User: How does a binder grip a surface crowded with arginines, where charged side chains need partners and an exposed methionine offers a greasy foothold? The target is a putative nucleic-acid-binding protein implicated in transcription termination, from Cyanophyceae.

Target sequence: MKPNLRRCLSCQKVDLKQEFWRVVRVDSAVKLDVGMGRSAYICPNLNCLQLAQKKNRLGRSLRTQINPEIYEILKQRLSNA

Starting minibinder, 78 residues: SEVERFVRGIARWYREIMGKGLGASPMDIEQLMGRIYDALSEVRKSRLSRRTKRRLRRQLRRMLRDLERLLRAVRRAQ

Backbone model:
Amino acid sequence: MKPNLRRCLSCQKVDLKQEFWRVVRVDSAVKLDVGMGRSAYICPNLNCLQLAQKKNRLGRSLRTQINPEIYEILKQRLSNA
Amino acid sequence: SEVERFVRGIARWYREIMGKGLGASPMDIEQLMGRIYDALSEVRKSRLSRRTKRRLRRQLRRMLRDLERLLRAVRRAQ
Repeated sequence: MKPNLRRCLSCQKVDLKQEFWRVVRVDSAVKLDVGMGRSAYICPNLNCLQLAQKKNRLGRSLRTQINPEIYEILKQRLSNA
Repeated sequence: SEVERFVRGIARWYREIMGKGLGASPMDIEQLMGRIYDALSEVRKSRLSRRTKRRLRRQLRRMLRDLERLLRAVRRAQ
């Protein structure tokens, strides 16, 4: 896979890393888009976000619990678009 | 430094994946390889000494080669 390509955690779409939301674990903290840590990528749409939340894909991928507020912040991004 | 901490985290994740061997998830391998490419970029941009940058690049490239081999092996086994 080319260095700048990533795969959506929910739908498996491959695209440039900047086309995704990045959820980052730095130690025990979970951040959005920035940070030097283990990461997972989600397409910026409601279907992929809801599937990731329903299946706890972020928690399993990052090996940590995900504060539900993370999903609300991302939903708000879609509403504000 | 934050970059050296990042590389240490990558190395821990790498050992986790290599420990699973053929049981490792292709998705997890790909995501780690992506972060290794990002770490190579962060090392290049950093203010670390030339000697430290060379050491970290060597370490990251070695892990990347091992993961490429593992990914091929996992895909053949499916």

Advisor: It has to match charge and shape together, here mainly through its first two helices. Every structure and effect on binding is a computational prediction, with nothing measured. Each round is compared with the parent sequence, the best design up to that point.

User: The first round changes helix 2: Glu30 to Pro, Gly34 to Asp and Arg35 to Glu. Glu30 touches target Met1 and pairs with Arg7, and the Gly34 backbone hydrogen-bonds to target Arg6. Arg35, near target Arg22, bonds to the target's Ser39 and its Gly35 and Gly37 backbone. Is the set expected to enhance or reduce affinity?

Advisor: It is expected to reduce it. The binder shifts, with Asp34 and Glu35 bonding to the target backbone at Arg7 and Arg38, respectively. Pro30 only grazes target Arg7, and binder Glu16 loses target Arg38. Lost salt bridges and a helical proline may contribute, but the substitutions cannot be judged separately.

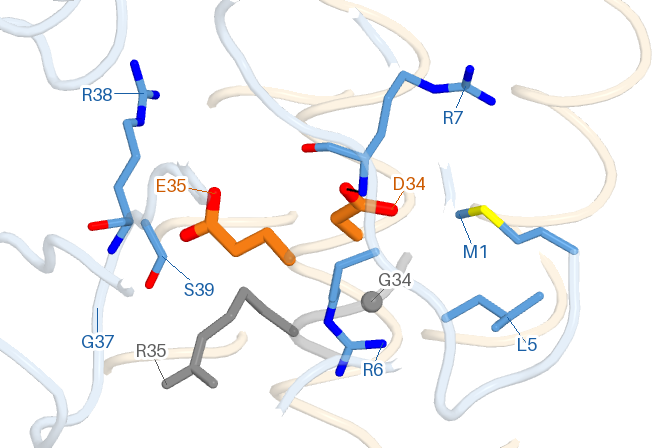
Arg35 to Glu and Gly34 to Asp near target Arg6, Arg7 and Arg38, with old side chains gray, new ones orange and target residues blue. In every panel, a dashed line is a polar contact in that particular model; the discussion ignores those that don't recur across predictions.

User: Met27 in helix 2 rests against target Arg7. Does Met27 to Phe show enhanced predicted affinity over the parent sequence?

Advisor: No, it is diminished. The ring reaches target Arg7, Cys8, Leu9 and Gln12, but binder Arg35 loses hydrogen bonds to target Gly35 and Ser39. The added bulk may disturb how the helix sits.

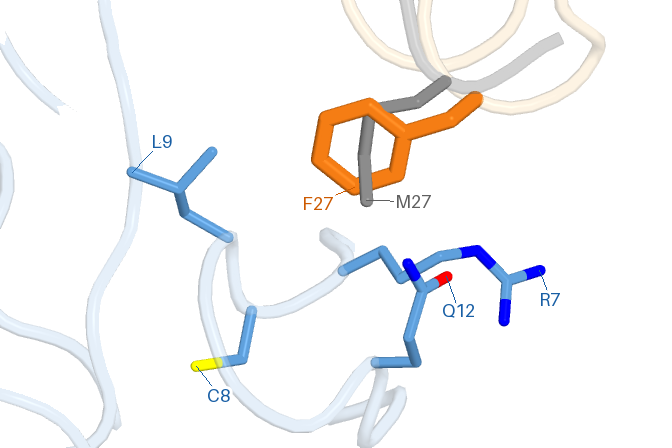
Met27 to Phe beside target Arg7, Cys8, Leu9 and Gln12.

User: Glu2 in helix 1 lies against target Met36. Is Glu2 to Arg predicted to bind more tightly?

Advisor: No, far less tightly. No reliable binding arrangement emerges. Extra positive charge may be unwelcome on this basic target, though there are no contacts to confirm that.

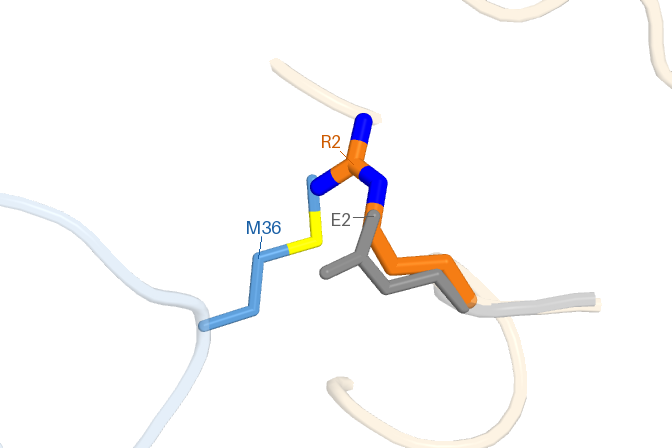
Glu2 to Arg, overlaid on the parent's pose, beside target Met36.

User: What's the likely effect of Glu2 to Val, Arg5 to Lys and Gly34 to Thr? The old residues meet target Met36, Asp27 (faintly) and Arg6, respectively.

Advisor: Likely a large loss in binding. The binder docks differently, with Thr34 against target Lys31 and no lasting partner for Val2 or Lys5. The original fit seems unable to absorb the combination.

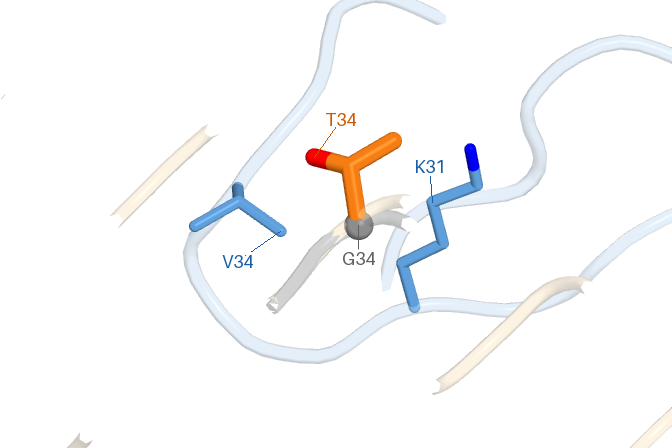
Gly34 to Thr near target Lys31 and Val34, with the old binder overlaid on the new pose.

User: I'm thinking about Glu2 to Asp, Gly34 to Asp and Glu42 to Phe. Both glutamates touch target Met36, and the glycine bonds to target Arg6. Worth it?

Advisor: Probably not; binding is predicted to fall sharply. The binder's placement becomes uncertain, and the blame cannot be divided among the three.

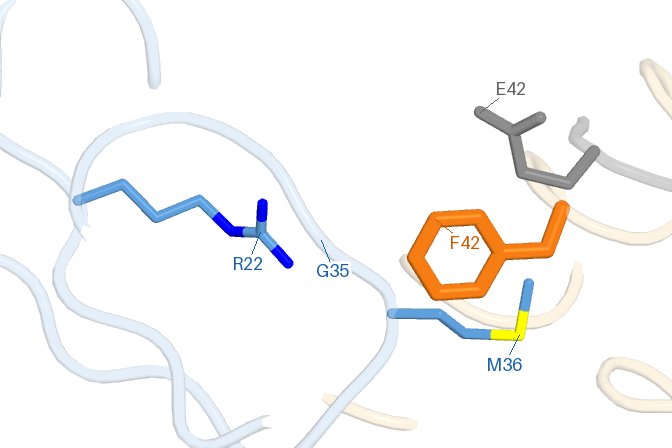
Glu42 to Phe near target Arg22, Gly35 and Met36.

User: Val3 and Phe6 in helix 1 cover target Met36, with Phe6 also on target Gly37, while Glu30 pairs with target Arg7. Should Val3 to Gln, Phe6 to Ile and Glu30 to Val enhance or reduce affinity?

Advisor: They are expected to reduce it greatly. No dependable complex forms, perhaps because nonpolar packing changes just as a salt bridge is removed.

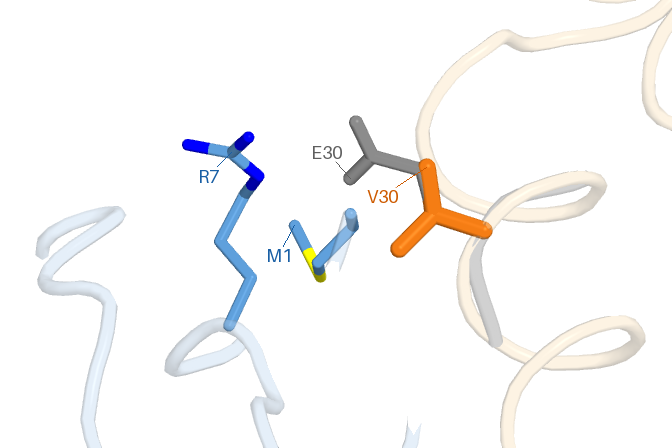
Glu30 to Val, overlaid on the parent's pose, near target Met1 and Arg7.

User: Does Glu2 to Asp alone, at the contact with target Met36, enhance predicted affinity?

Advisor: No, it is greatly diminished. Asp2 still touches that methionine, and binder Gln31 gains a hydrogen bond to target Ser61, so the contacts don't explain the loss. Keeping the negative charge is apparently not enough here.

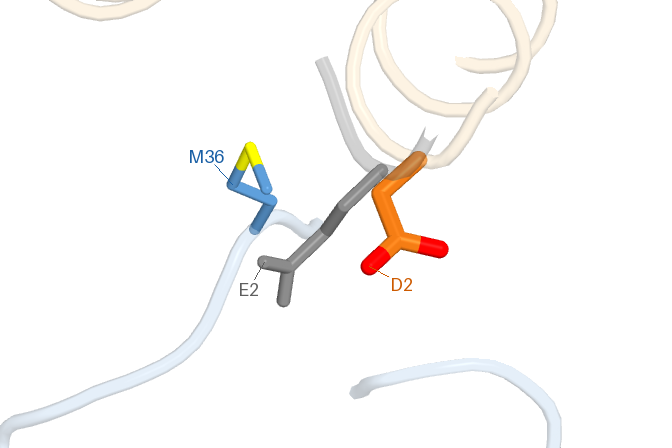
Glu2 to Asp beside target Met36.

User: Next come Phe6 to Trp, Arg35 to Trp and Asp38 to Gln. Phe6 and Arg35 meet the target around its Gly37, and Asp38 in helix 2 forms salt bridges with target Arg6 and Lys17. Is tighter binding predicted?

Advisor: No, much weaker binding. The variant has no trustworthy docking position. Neutralizing Asp38 could be costly, as could two bulky rings, but this round isolates neither.

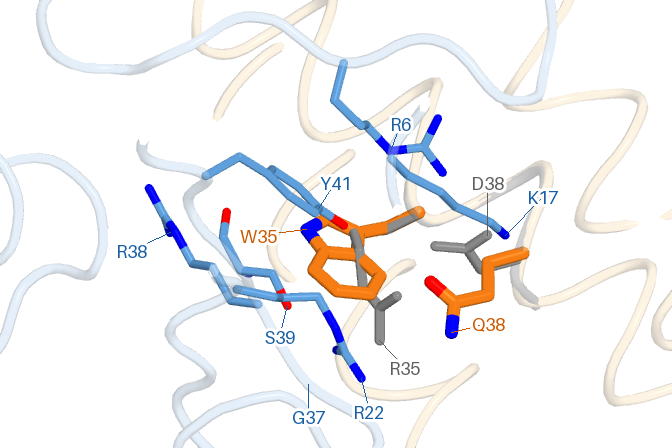
Arg35 to Trp and Asp38 to Gln, overlaid on the parent's pose, near target Arg6, Lys17, Arg22 and Ser39.

User: What's the likely effect of Gly34 to Glu alone, where the binder's backbone bonds to target Arg6?

Advisor: Likely a large loss. The binding mode is unresolved. Glycine may let the helix approach closely, which would fit the shifted, different or uncertain poses of variants carrying Asp or Thr here.

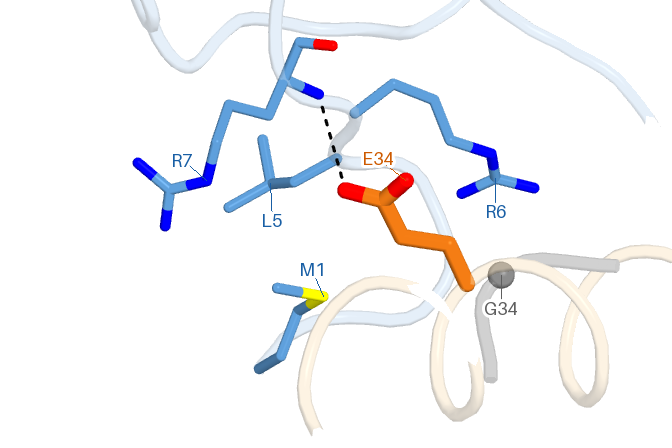
Gly34 to Glu near target Met1, Leu5, Arg6 and Arg7.

User: Is Asp38 to Pro worth it, replacing the partner of target Arg6 and Lys17?

Advisor: Probably not; a steep fall in binding is predicted. No convincing pose remains. Proline removes the charge and lacks the backbone hydrogen that a helix uses, and either could matter.

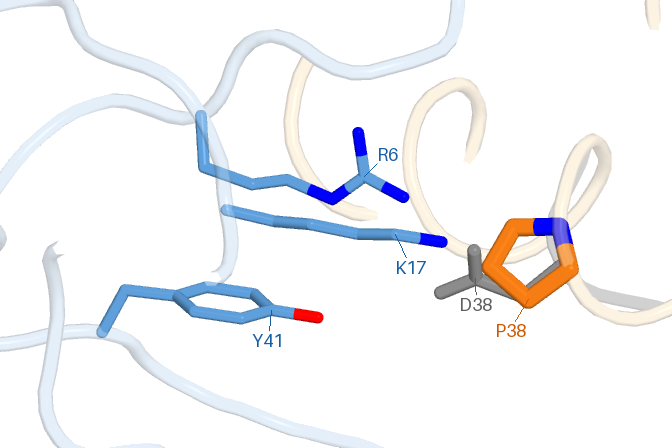
Asp38 to Pro, overlaid on the parent's pose, near target Arg6, Lys17 and Tyr41.

User: Is Asp38 to Glu, at those same salt bridges, expected to be affinity-enhancing or affinity-reducing?

Advisor: Expected to be strongly reducing. The binder cannot be placed reliably even with the charge kept. This suggests that bridging target Arg6 and Lys17 depends on aspartate's shorter reach.

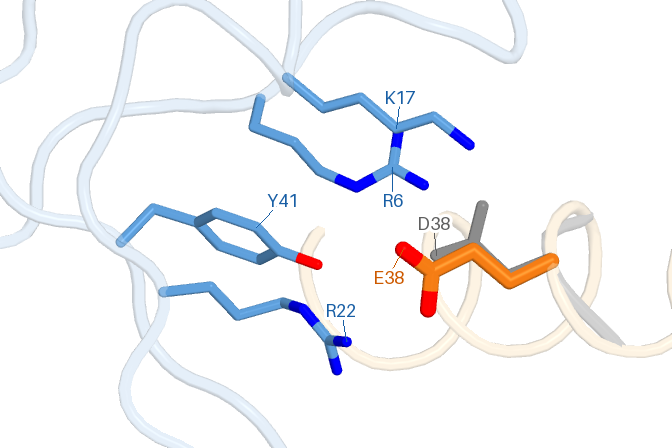
Asp38 to Glu, overlaid on the parent's pose, near target Arg6, Lys17, Arg22 and Tyr41.

User: Tyr37 in helix 2 leans on target Pro3. Does Tyr37 to Asn show enhanced computed affinity?

Advisor: No, it is much diminished. Asn37 still touches the proline, but a small polar amide probably replaces the broad face of an aromatic ring poorly.

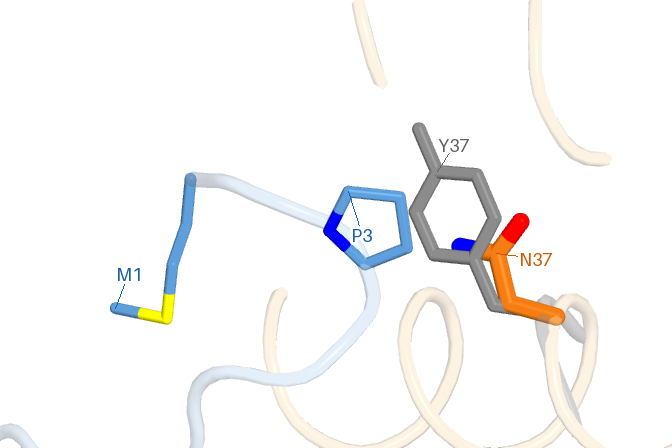
Tyr37 to Asn beside target Met1 and Pro3.

User: Is Met27 to Ala, at the contact with target Arg7, modelled to bind more tightly than the parent sequence?

Advisor: No, far less tightly. There is no well-defined complex. Alanine may be too short to cover the arginine's hydrocarbon stem, whereas phenylalanine may be too bulky.

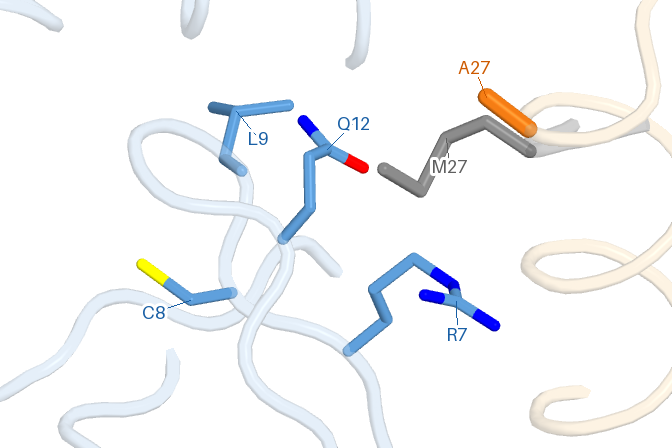
Met27 to Ala near target Arg7, Cys8, Leu9 and Gln12.

User: Arg5 brushes target Asp27, Trp13 lies against target Arg38, and Asp38 pairs with target Arg6 and Lys17. What's the likely effect of Arg5 to His, Trp13 to Glu and Asp38 to Val?

Advisor: Likely a large loss in binding, with no credible placement. Losing Asp38 could suffice, given its single substitutions, so this says little about the other two positions.

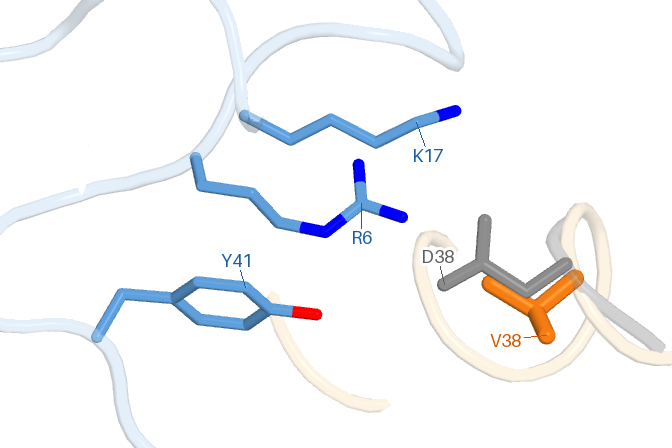
Asp38 to Val near target Arg6, Lys17 and Tyr41.

User: Glu16 in helix 1 forms salt bridges with target Arg38 and Arg63. Is Glu16 to Asp worth it?

Advisor: Probably not; predicted binding drops a long way. The docking becomes uncertain, possibly because the shorter acid cannot reach those arginines.

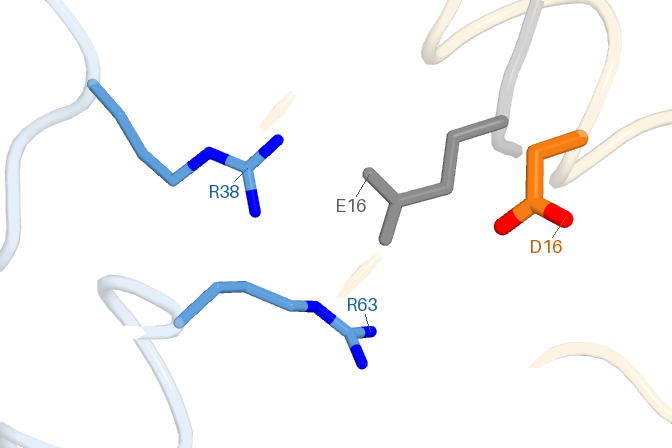
Glu16 to Asp near target Arg38 and Arg63.

User: Val3 sits against target Met36. Is Val3 to Gln alone expected to enhance or reduce affinity?

Advisor: Expected to reduce it greatly. The binder finds no clear position. The methionine probably prefers a compact nonpolar neighbour to a flexible amide.

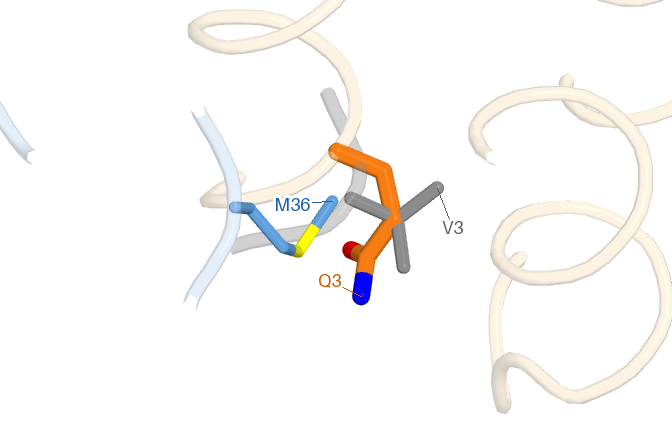
Val3 to Gln beside target Met36.

User: Does Met27 to Ile, again at the contact with target Arg7, show enhanced predicted affinity?

Advisor: Yes, enhanced, and this variant becomes the parent sequence. Ile27 rests on the same arginine, so the contacts alone don't explain the gain. Its intermediate size may fit better than Ala or Phe, with less flexibility than Met.

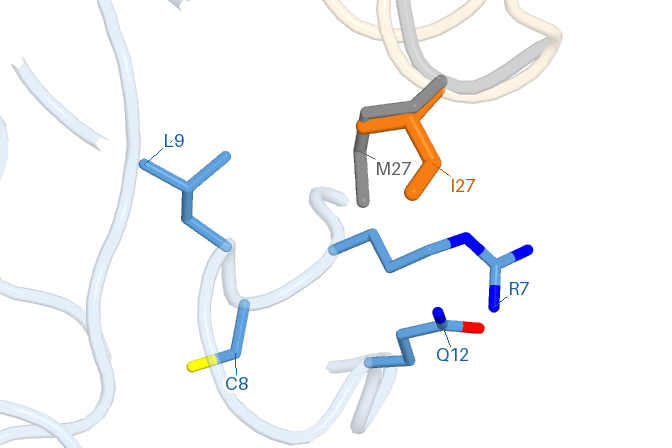
Met27 to Ile near target Arg7, Cys8, Leu9 and Gln12.

User: On that parent, take Phe6 to Trp, Trp13 to Asp and Arg35 to Glu. Phe6 covers target Met36 and Gly37, Trp13 lies on target Arg38, and Arg35 bonds to target Gly35, Gly37 and Ser39 near target Arg22. Is tighter binding predicted?

Advisor: Yes, tighter, and all three are carried forward. Trp6 keeps the same partners, Asp13 forms a salt bridge with target Arg38, and Glu35 touches target Gly37 and bonds to the target Arg38 backbone. As the pose shifts, binder Gln31 trades target Arg7 and Tyr41 for hydrogen bonds to target Arg38 and the Ser39 backbone. Binder Glu16 loses target Arg38, and binder Arg12 approaches the similarly charged target Arg25.

Better charge matching, including relief of repulsion near target Arg22, is a plausible reason. No single substitution earns the credit, and Trp6 and Glu35 each also occur in a losing combination.

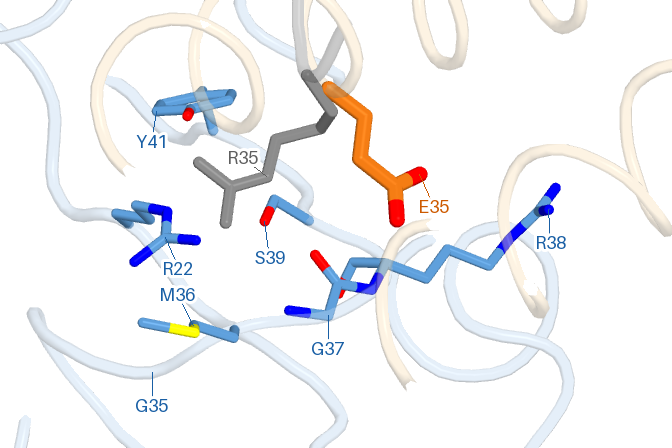
Arg35 to Glu near target Arg22, Gly37, Arg38 and Ser39.

User: Which design is best overall?

Advisor: The one combining Phe6 to Trp, Trp13 to Asp, Met27 to Ile and Arg35 to Glu. Its predicted binding is far better than the starting design's, and its interface is modelled with confidence.

Final sequence: SEVERWVRGIARDYREIMGKGLGASPIDIEQLMGEIYDALSEVRKSRLSRRTKRRLRRQLRRMLRDLERLLRAVRRAQ

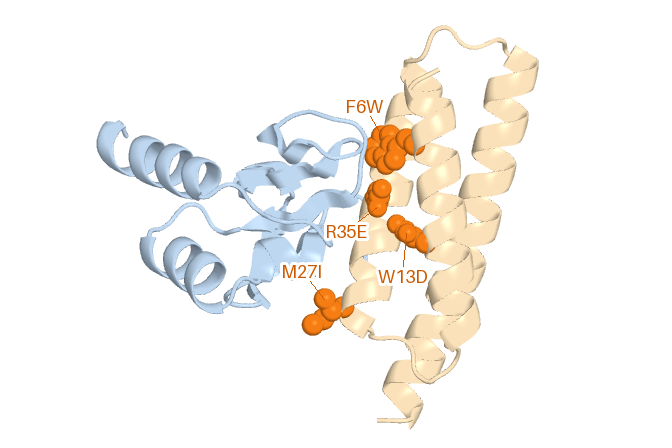
The whole final complex, with the target pale blue, the binder pale orange and side chains that differ from the start as orange spheres.

User: So what does this target want from a binder?

Advisor: The predictions favor acids of particular lengths facing its basic residues: Asp38 for target Arg6 and Lys17, Glu16 for target Arg63, Glu30 for target Arg7, and Asp13 for target Arg38. Binder Gln31 and Glu35 add hydrogen bonds to the target backbone. The support for Asp13, Glu35 and Trp6 is as a group.

For packing, they favor Glu2, a compact nonpolar Val3, an aromatic residue at position 6 and Glu42 around target Met36, plus the Tyr37 ring on target Pro3. Glycine is preferred at binder position 34. Isoleucine fares best of the residues tried at binder position 27, although it is not among the final pose's clear contacts.

They disfavor proline in helix 2, a side chain at position 34, a tiny or aromatic residue at 27, and polar amides at 3 or 37. Even swaps that keep the charge call for caution: exchanging Asp and Glu at binder positions 2, 16 or 38 brings a large predicted loss each time.